Interviewer: The target is a FeoA family protein, with this sequence: MRLVDIPSGKSVKIIDITGGMGMRNRLAAIGIYPGATIKVVKAPPGPMIIEAAGTRLALGKGMASRIEVEEE

The starting antibody Fv, numbered sequentially along its heavy chain (HC) and light chain (LC), is: VH: QVQLVQSGAEVKKPGSSVKVSCKASGYTSTVYEDSWVRQAPGQGLEYLGIIVPLFGKANYNEKFKGRVTITADKSTSTAYMELSSLRSEDTAVYYCARGNFASDDFGVFLDVWGQGTMVTVSS VL: DVVMTQSPLSLPVTLGQPASISCRSSQSLLYSNGVTSLYWFQQRPGQSPRRLIYEVSNRASGVPDRFSGSGSGTDFTLKISRVEAEDVGVYYCMQESYNPPTFGQGTKLEIK

A model of the two together, with the target as the first chain:
Amino acid sequence: MRLVDIPSGKSVKIIDITGGMGMRNRLAAIGIYPGATIKVVKAPPGPMIIEAAGTRLALGKGMASRIEVEEE
Amino acid sequence: QVQLVQSGAEVKKPGSSVKVSCKASGYTSTVYEDSWVRQAPGQGLEYLGIIVPLFGKANYNEKFKGRVTITADKSTSTAYMELSSLRSEDTAVYYCARGNFASDDFGVFLDVWGQGTMVTVSS
Amino acid sequence: DVVMTQSPLSLPVTLGQPASISCRSSQSLLYSNGVTSLYWFQQRPGQSPRRLIYEVSNRASGVPDRFSGSGSGTDFTLKISRVEAEDVGVYYCMQESYNPPTFGQGTKLEIK
């Protein structure tokens, strides 16, 4: 399932990221990588707010649609 | 919209260093990336490196590793690129460019560009 | 590094006519996860580069629909359906599928 489709309040595990090596490296630098657990604080509409590595971050729908997750 | 304003033109001697700043104004996301790209007069574009200021992590084009240092000051929304051991072939316009991770577009890389900073290296 | 080769290097065009710019990579830009990170930039005279296209065919925000991108593997094309006076400038392809990101040498579009 895609991160962009996850409701507020859920914790999810990242499975894969649909992007080139550059994008995957940049997302890993902010705590978004396969095997990481993140919490959806606020789902769309508007930027998705997640909690990754203890920090709240805003992600746009474009990036959130490229992150494959599973529910924990 | 975010605007990127770079520091003014510089004239440098070979062997010295230059530090170019890139300050963002307007609406800014909490998560963004700042890249540096240069263009020698009448030539094409060459990538130097990138930083994600939230985590202070920079990555460099291997061609420039050891001579380029990219840093950021989150409190002022300013990125810096320093190039050392300058040579005449480093004469170029240096651009910063920003990607905003909160954008609705997937492709955030090299989205918004600064006006460029001319660095001239001459004897 | 991945070498990006553009053709033509100079492209004189009549206003209102279509234009096509080719970009070829030294290796396939199709990454193992099925993504192709191929970009097009426009640089008008005296201005900073402007992103036109990302991931082969997606127009960046504010880019007119007369611009389109296509291609796969090693061969990519930027098309302008009807050239306007403001389209004068240099066009660059760039790949981000592999580090470091690399640009083509540029194609100068001129009105003849």

Designer: Every structure and binding effect we discuss is a prediction rather than a measurement.

Interviewer: What happens with HC F106→T and LC N33→S?

Designer: The variant comes out ahead in the prediction, and both substitutions stay. In CDR-H3, threonine gives up the ring's contact with target M23, still meets target G62 and R66, and adds a hydrogen bond to that arginine. In CDR-L1, serine keeps the hydrogen bond to target G19's backbone, loses the one to I17 and touches T18. Their contributions can't be separated.

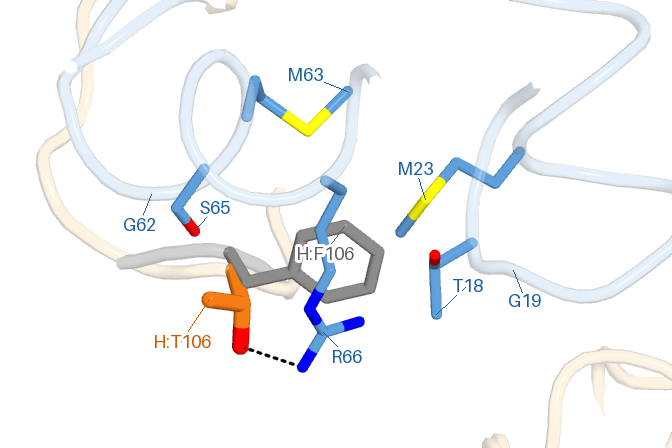
HC F106→T near target M23, G62 and R66, with the old side chain gray, the new one orange and target residues blue. In every panel, a dashed line is a polar contact in that particular model; some don't hold up in repeat predictions, and the text doesn't count them.

Interviewer: And LC V35→Y, also in CDR-L1?

Designer: The modelled interaction gets weaker, so valine remains. Tyrosine keeps the contacts with target T18 and G19 and hydrogen-bonds to target R66, but LC S33 loses its contact with target T18. The bulky ring may disturb the loop's fit more than the new bond helps.

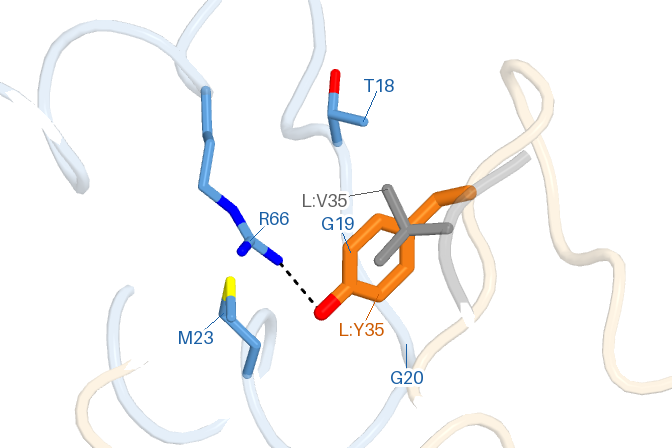
LC V35→Y beside target T18, G19 and R66.

Interviewer: What about LC E96→V with LC S97→G?

Designer: That pair is predicted to be severely damaging and is dropped. In CDR-L3, the glutamate forms a salt bridge with target R26, while the serine's backbone bonds to that of target M21. The variant has no reliably modelled binding position, so its contacts are unknown. Lost charge and a looser backbone are both plausible causes.

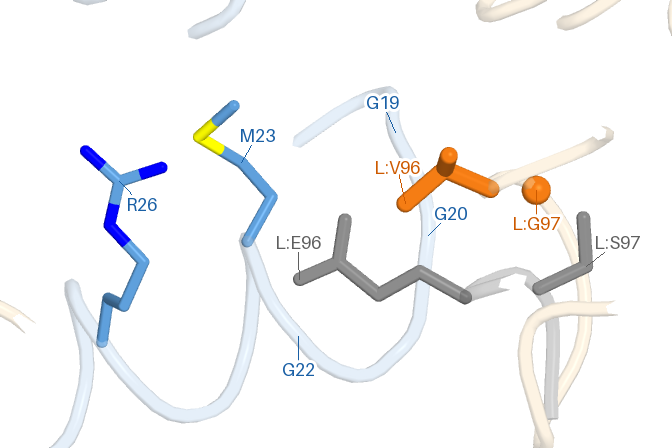
LC E96→V and S97→G with target G22, M23 and R26.

Interviewer: How does HC D104→S fare?

Designer: It is inferior by the score, so aspartate stays. Serine touches target K61, but the backbone hydrogen bond with target G62 disappears, as does HC F109's contact with target R26. Aspartate may help hold CDR-H3 in a suitable shape.

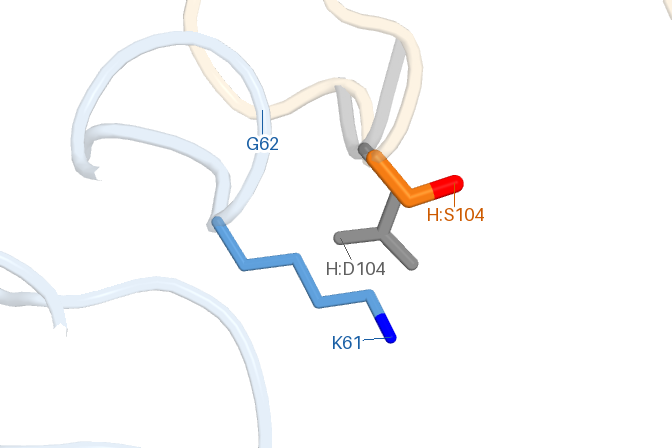
HC D104→S next to target K61 and G62.

Interviewer: What does LC S33→D do?

Designer: The predicted effect is positive, making this the best design so far. Aspartate preserves the contacts with target T18 and G19, adding a hydrogen bond to target G20's backbone and a salt bridge with target R24. That pairing probably outweighs losses elsewhere, including HC T106's hydrogen bond to target R66.

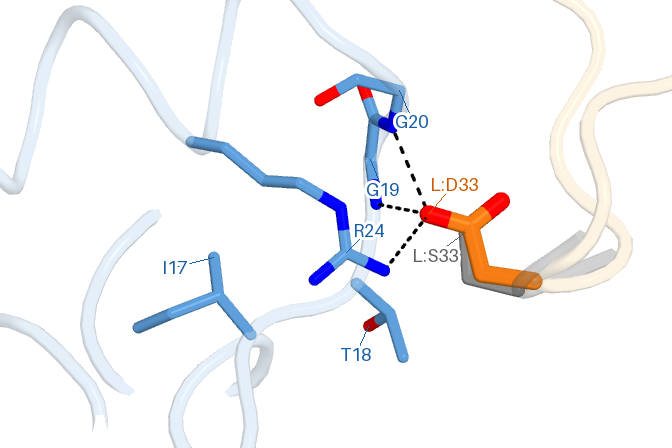
LC S33→D among target T18, G19, G20 and R24.

Interviewer: And HC G107→N together with LC V35→N?

Designer: The modelled interaction gets stronger, and both are carried forward. HC N107 rests against target M23, where glycine had no consistent partner. LC N35 sits against target G19, as valine did. Filling space beside the methionine may help, though some other CDR-H3 contacts are lost and neither substitution appears alone.

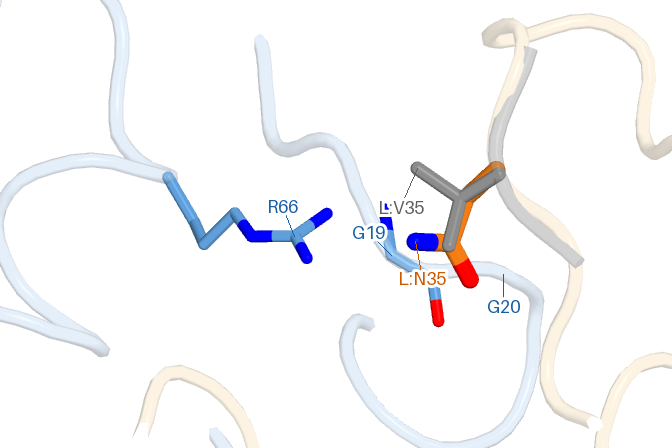
LC V35→N near target G19, G20 and R66.

Interviewer: What about LC S97→T?

Designer: It is predicted to be tolerated, with no real change, so serine stays. In this design, neither residue touches the target consistently. Elsewhere, HC T106 gains a backbone hydrogen bond to target R66, while contacts from HC F55 to target A29 and from LC D33 to target T18 lapse.

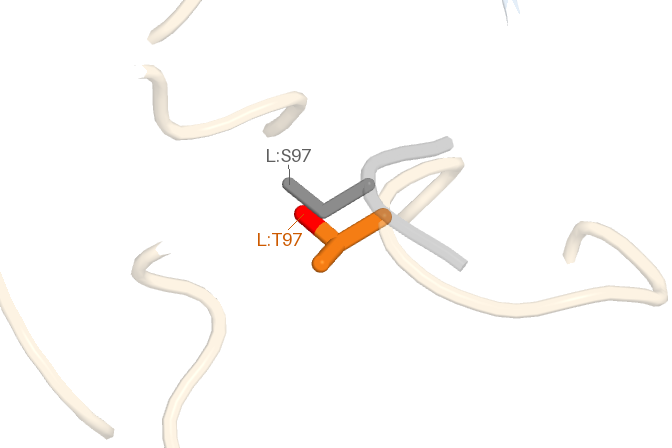
LC S97→T, with no target residue close enough to draw.

Interviewer: And HC D105→E?

Designer: It comes out level in the prediction and isn't kept. Both acids only graze target G62 and M63, so the extra length probably has little to act on.

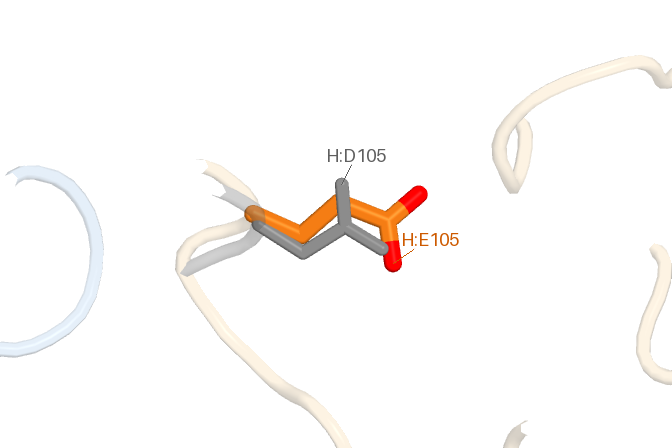
HC D105→E, with no target residue within drawing range.

Interviewer: What comes of combining HC L54→I, A102→V and T106→A with LC Y31→R?

Designer: That variant falls far behind in the prediction and is discarded. In CDR-H2, isoleucine only brushes target I30, which leucine sits against. The arginine scarcely reaches target M21, whereas tyrosine covers both it and G20. HC V102 trades target P47 for A58, and HC A106 touches target R66 as well as G62. Poorer hydrophobic packing could explain the result, but no single substitution can be blamed.

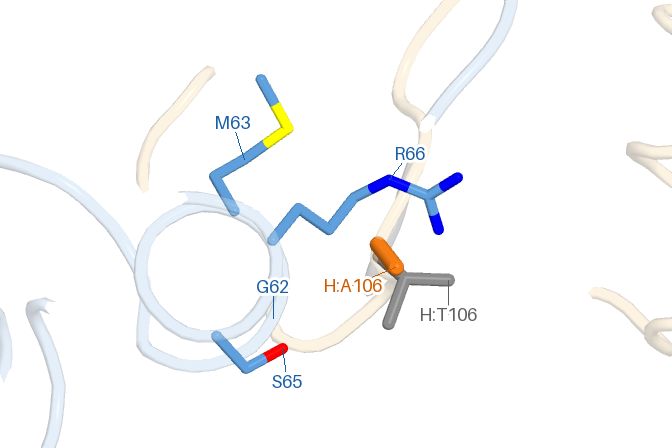
HC T106→A beside target G62, M63, S65 and R66.

Interviewer: How about HC L54→Q alone?

Designer: The predicted effect is negative, and leucine stays. Glutamine loses the contact with target I30 and finds no steady replacement, while HC V52 and F55 both leave target A29. This nonpolar patch seems to suit leucine better than a polar amide.

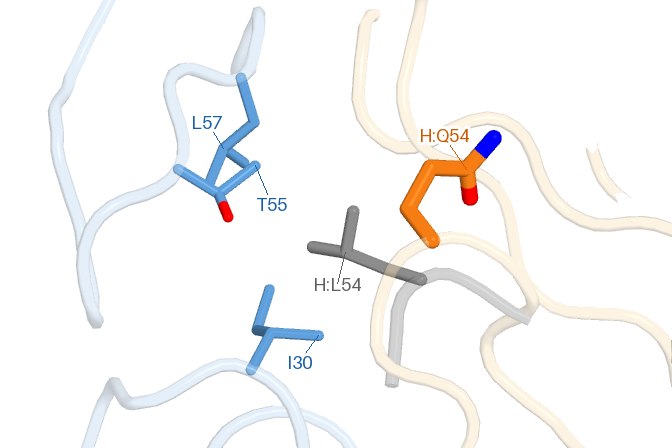
HC L54→Q near target I30, T55 and L57.

Interviewer: And HC L54→I and S103→G, with LC S97→Y and N99→S?

Designer: The modelled interaction gets much weaker, so none is kept. HC residue 54 shifts from target I30 to L57, and HC residue 103 still only skims target G60 to G62. LC Y97 reaches target G20, but LC D33 loses its hydrogen bond there. LC S99 gives up faint contacts with target M21 and N25. The tyrosine may crowd CDR-L1, though the causes are entangled.

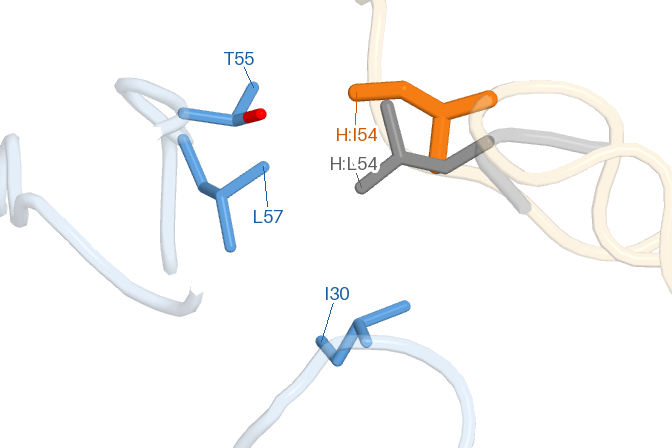
HC L54→I with target I30, T55 and L57.

Interviewer: What does HC F55→W do?

Designer: It is far inferior by the score, so phenylalanine remains. That CDR-H2 ring lies against target A29, I30 and A53, and tryptophan retains only A29. CDR-H3 contacts shift too, with HC V108 leaving target M63. The larger ring probably fits this patch poorly.

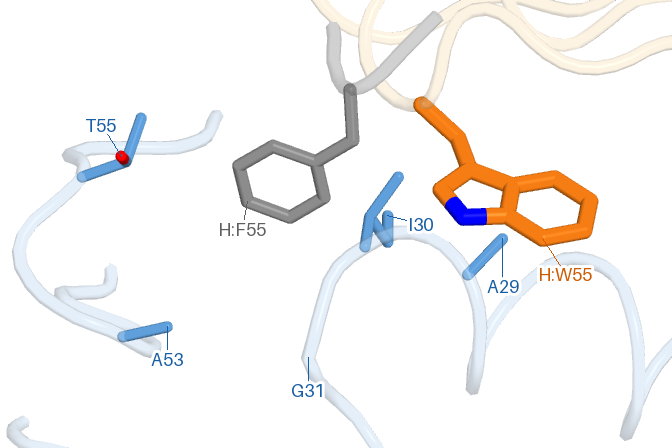
HC F55→W beside target A29, I30 and A53.

Interviewer: What about HC V31→T and V52→F, plus LC S97→T and N99→L?

Designer: The combination is predicted to be advantageous and becomes the best design so far. HC T31, in CDR-H1, leaves target I30, keeps L57 and hydrogen-bonds to A58's backbone. HC F52 spans target R26, A29 and I30, where valine met only A29. LC T97 gains a backbone bond with target M21, and LC L99 settles against target M21, G22 and N25, replacing glancing contacts. Broader packing and new hydrogen bonds plausibly share the credit. LC S97→T alone was neutral, so it is unlikely to explain the gain by itself.

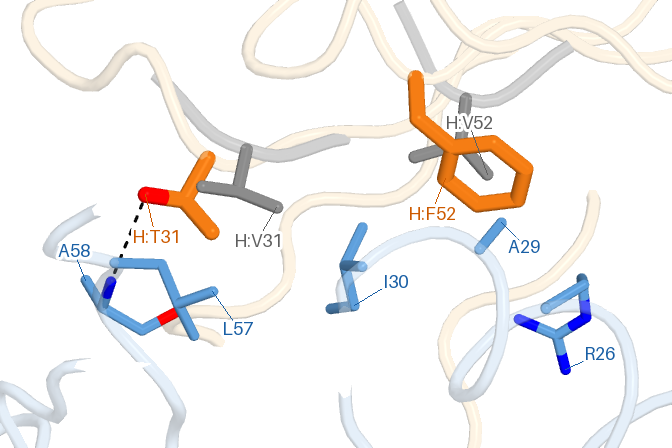
HC V31→T and V52→F with target R26, A29, I30, L57 and A58.

Interviewer: And HC A102→W and V108→L, with LC T97→Y and Y98→V?

Designer: The predicted effect is strongly negative, and all are dropped. HC W102 loses target P47, and HC L108 loses target M63. LC Y97 gives up the backbone bond with target M21, and LC V98 no longer lies against that methionine. All four positions lose contact, even though three side chains grow, suggesting that shape matters more than bulk here.

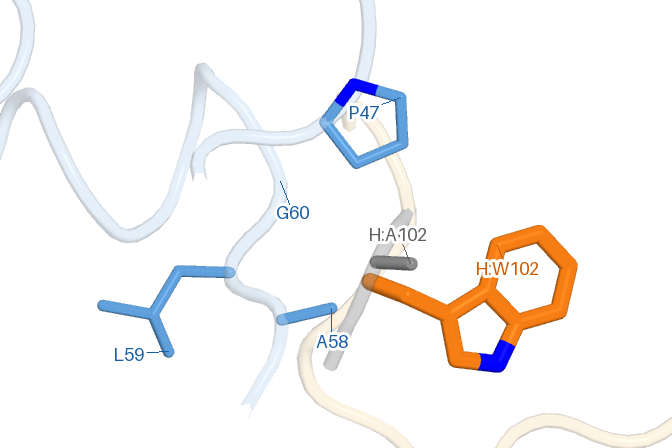
HC A102→W near target P47, A58, L59 and G60.

Interviewer: How do HC F101→M, D104→F and F109→E fare with LC E55→D?

Designer: They come out far behind in the prediction and aren't kept. HC M101 retains the backbone bond with target G60 but exchanges target M63 for R26. HC F104 loses the contact with target K61 and the backbone bond with G62. HC E109 adds a salt bridge to target R26, and LC D55, in CDR-L2, preserves the one with target R66. The lost backbone bond echoes HC D104→S, though any of the four could contribute.

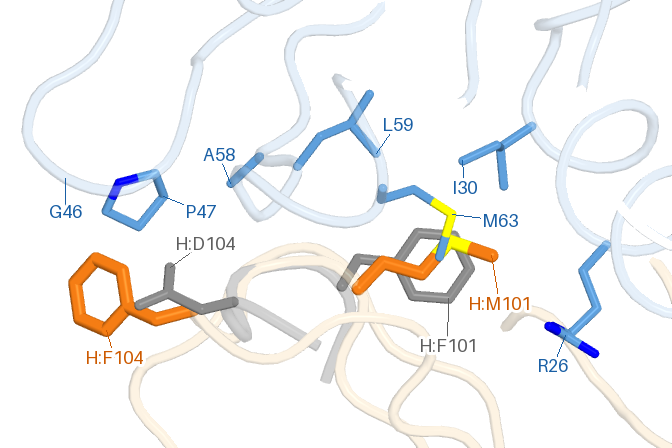
HC F101→M and D104→F among target R26, I30, G46, L59 and M63.

Interviewer: Which design is best overall?

Designer: The one carrying HC V31→T, V52→F, F106→T and G107→N, with LC N33→D, V35→N, S97→T and N99→L. It comes out far ahead of the start in the prediction, with a confidently modelled interface: VH: QVQLVQSGAEVKKPGSSVKVSCKASGYTSTTYEDSWVRQAPGQGLEYLGIIFPLFGKANYNEKFKGRVTITADKSTSTAYMELSSLRSEDTAVYYCARGNFASDDTNVFLDVWGQGTMVTVSS VL: DVVMTQSPLSLPVTLGQPASISCRSSQSLLYSDGNTSLYWFQQRPGQSPRRLIYEVSNRASGVPDRFSGSGSGTDFTLKISRVEAEDVGVYYCMQETYLPPTFGQGTKLEIK

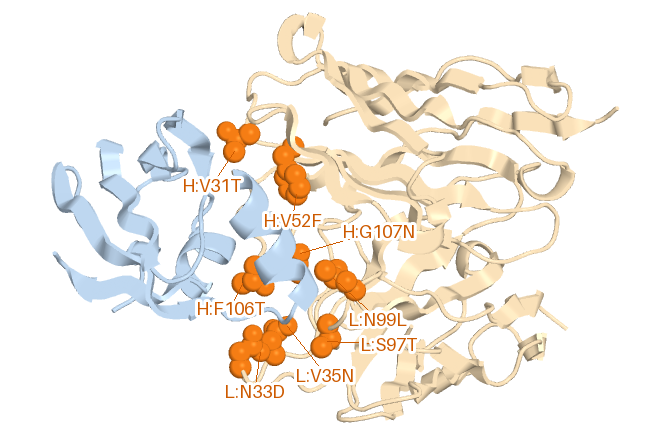
The whole final complex, with the target pale blue, the binder pale orange and side chains that differ from the start as orange spheres.

Interviewer: So what does this target want from a binder?

Designer: The predictions favor acids facing its arginines: HC E33 and LC E96 at target R26, LC D33 at target R24, and LC E55 at target R66. They favor well-fitted hydrophobic side chains, with HC F52, L54, F55 and F101 covering the surface around target I30 and L57, and LC Y31, Y98 and L99 around target M21. Hydrogen bonds to the target's backbone, including those from HC T31, F101 and D104 and LC D33, complete the fit.

Single substitutions argue against tryptophan at HC 55, tyrosine at LC 35, glutamine at HC 54 and serine at HC 104. Less directly, the combinations warn against removing the charge at LC 96 or placing large rings at HC 102, HC 104 or LC 97.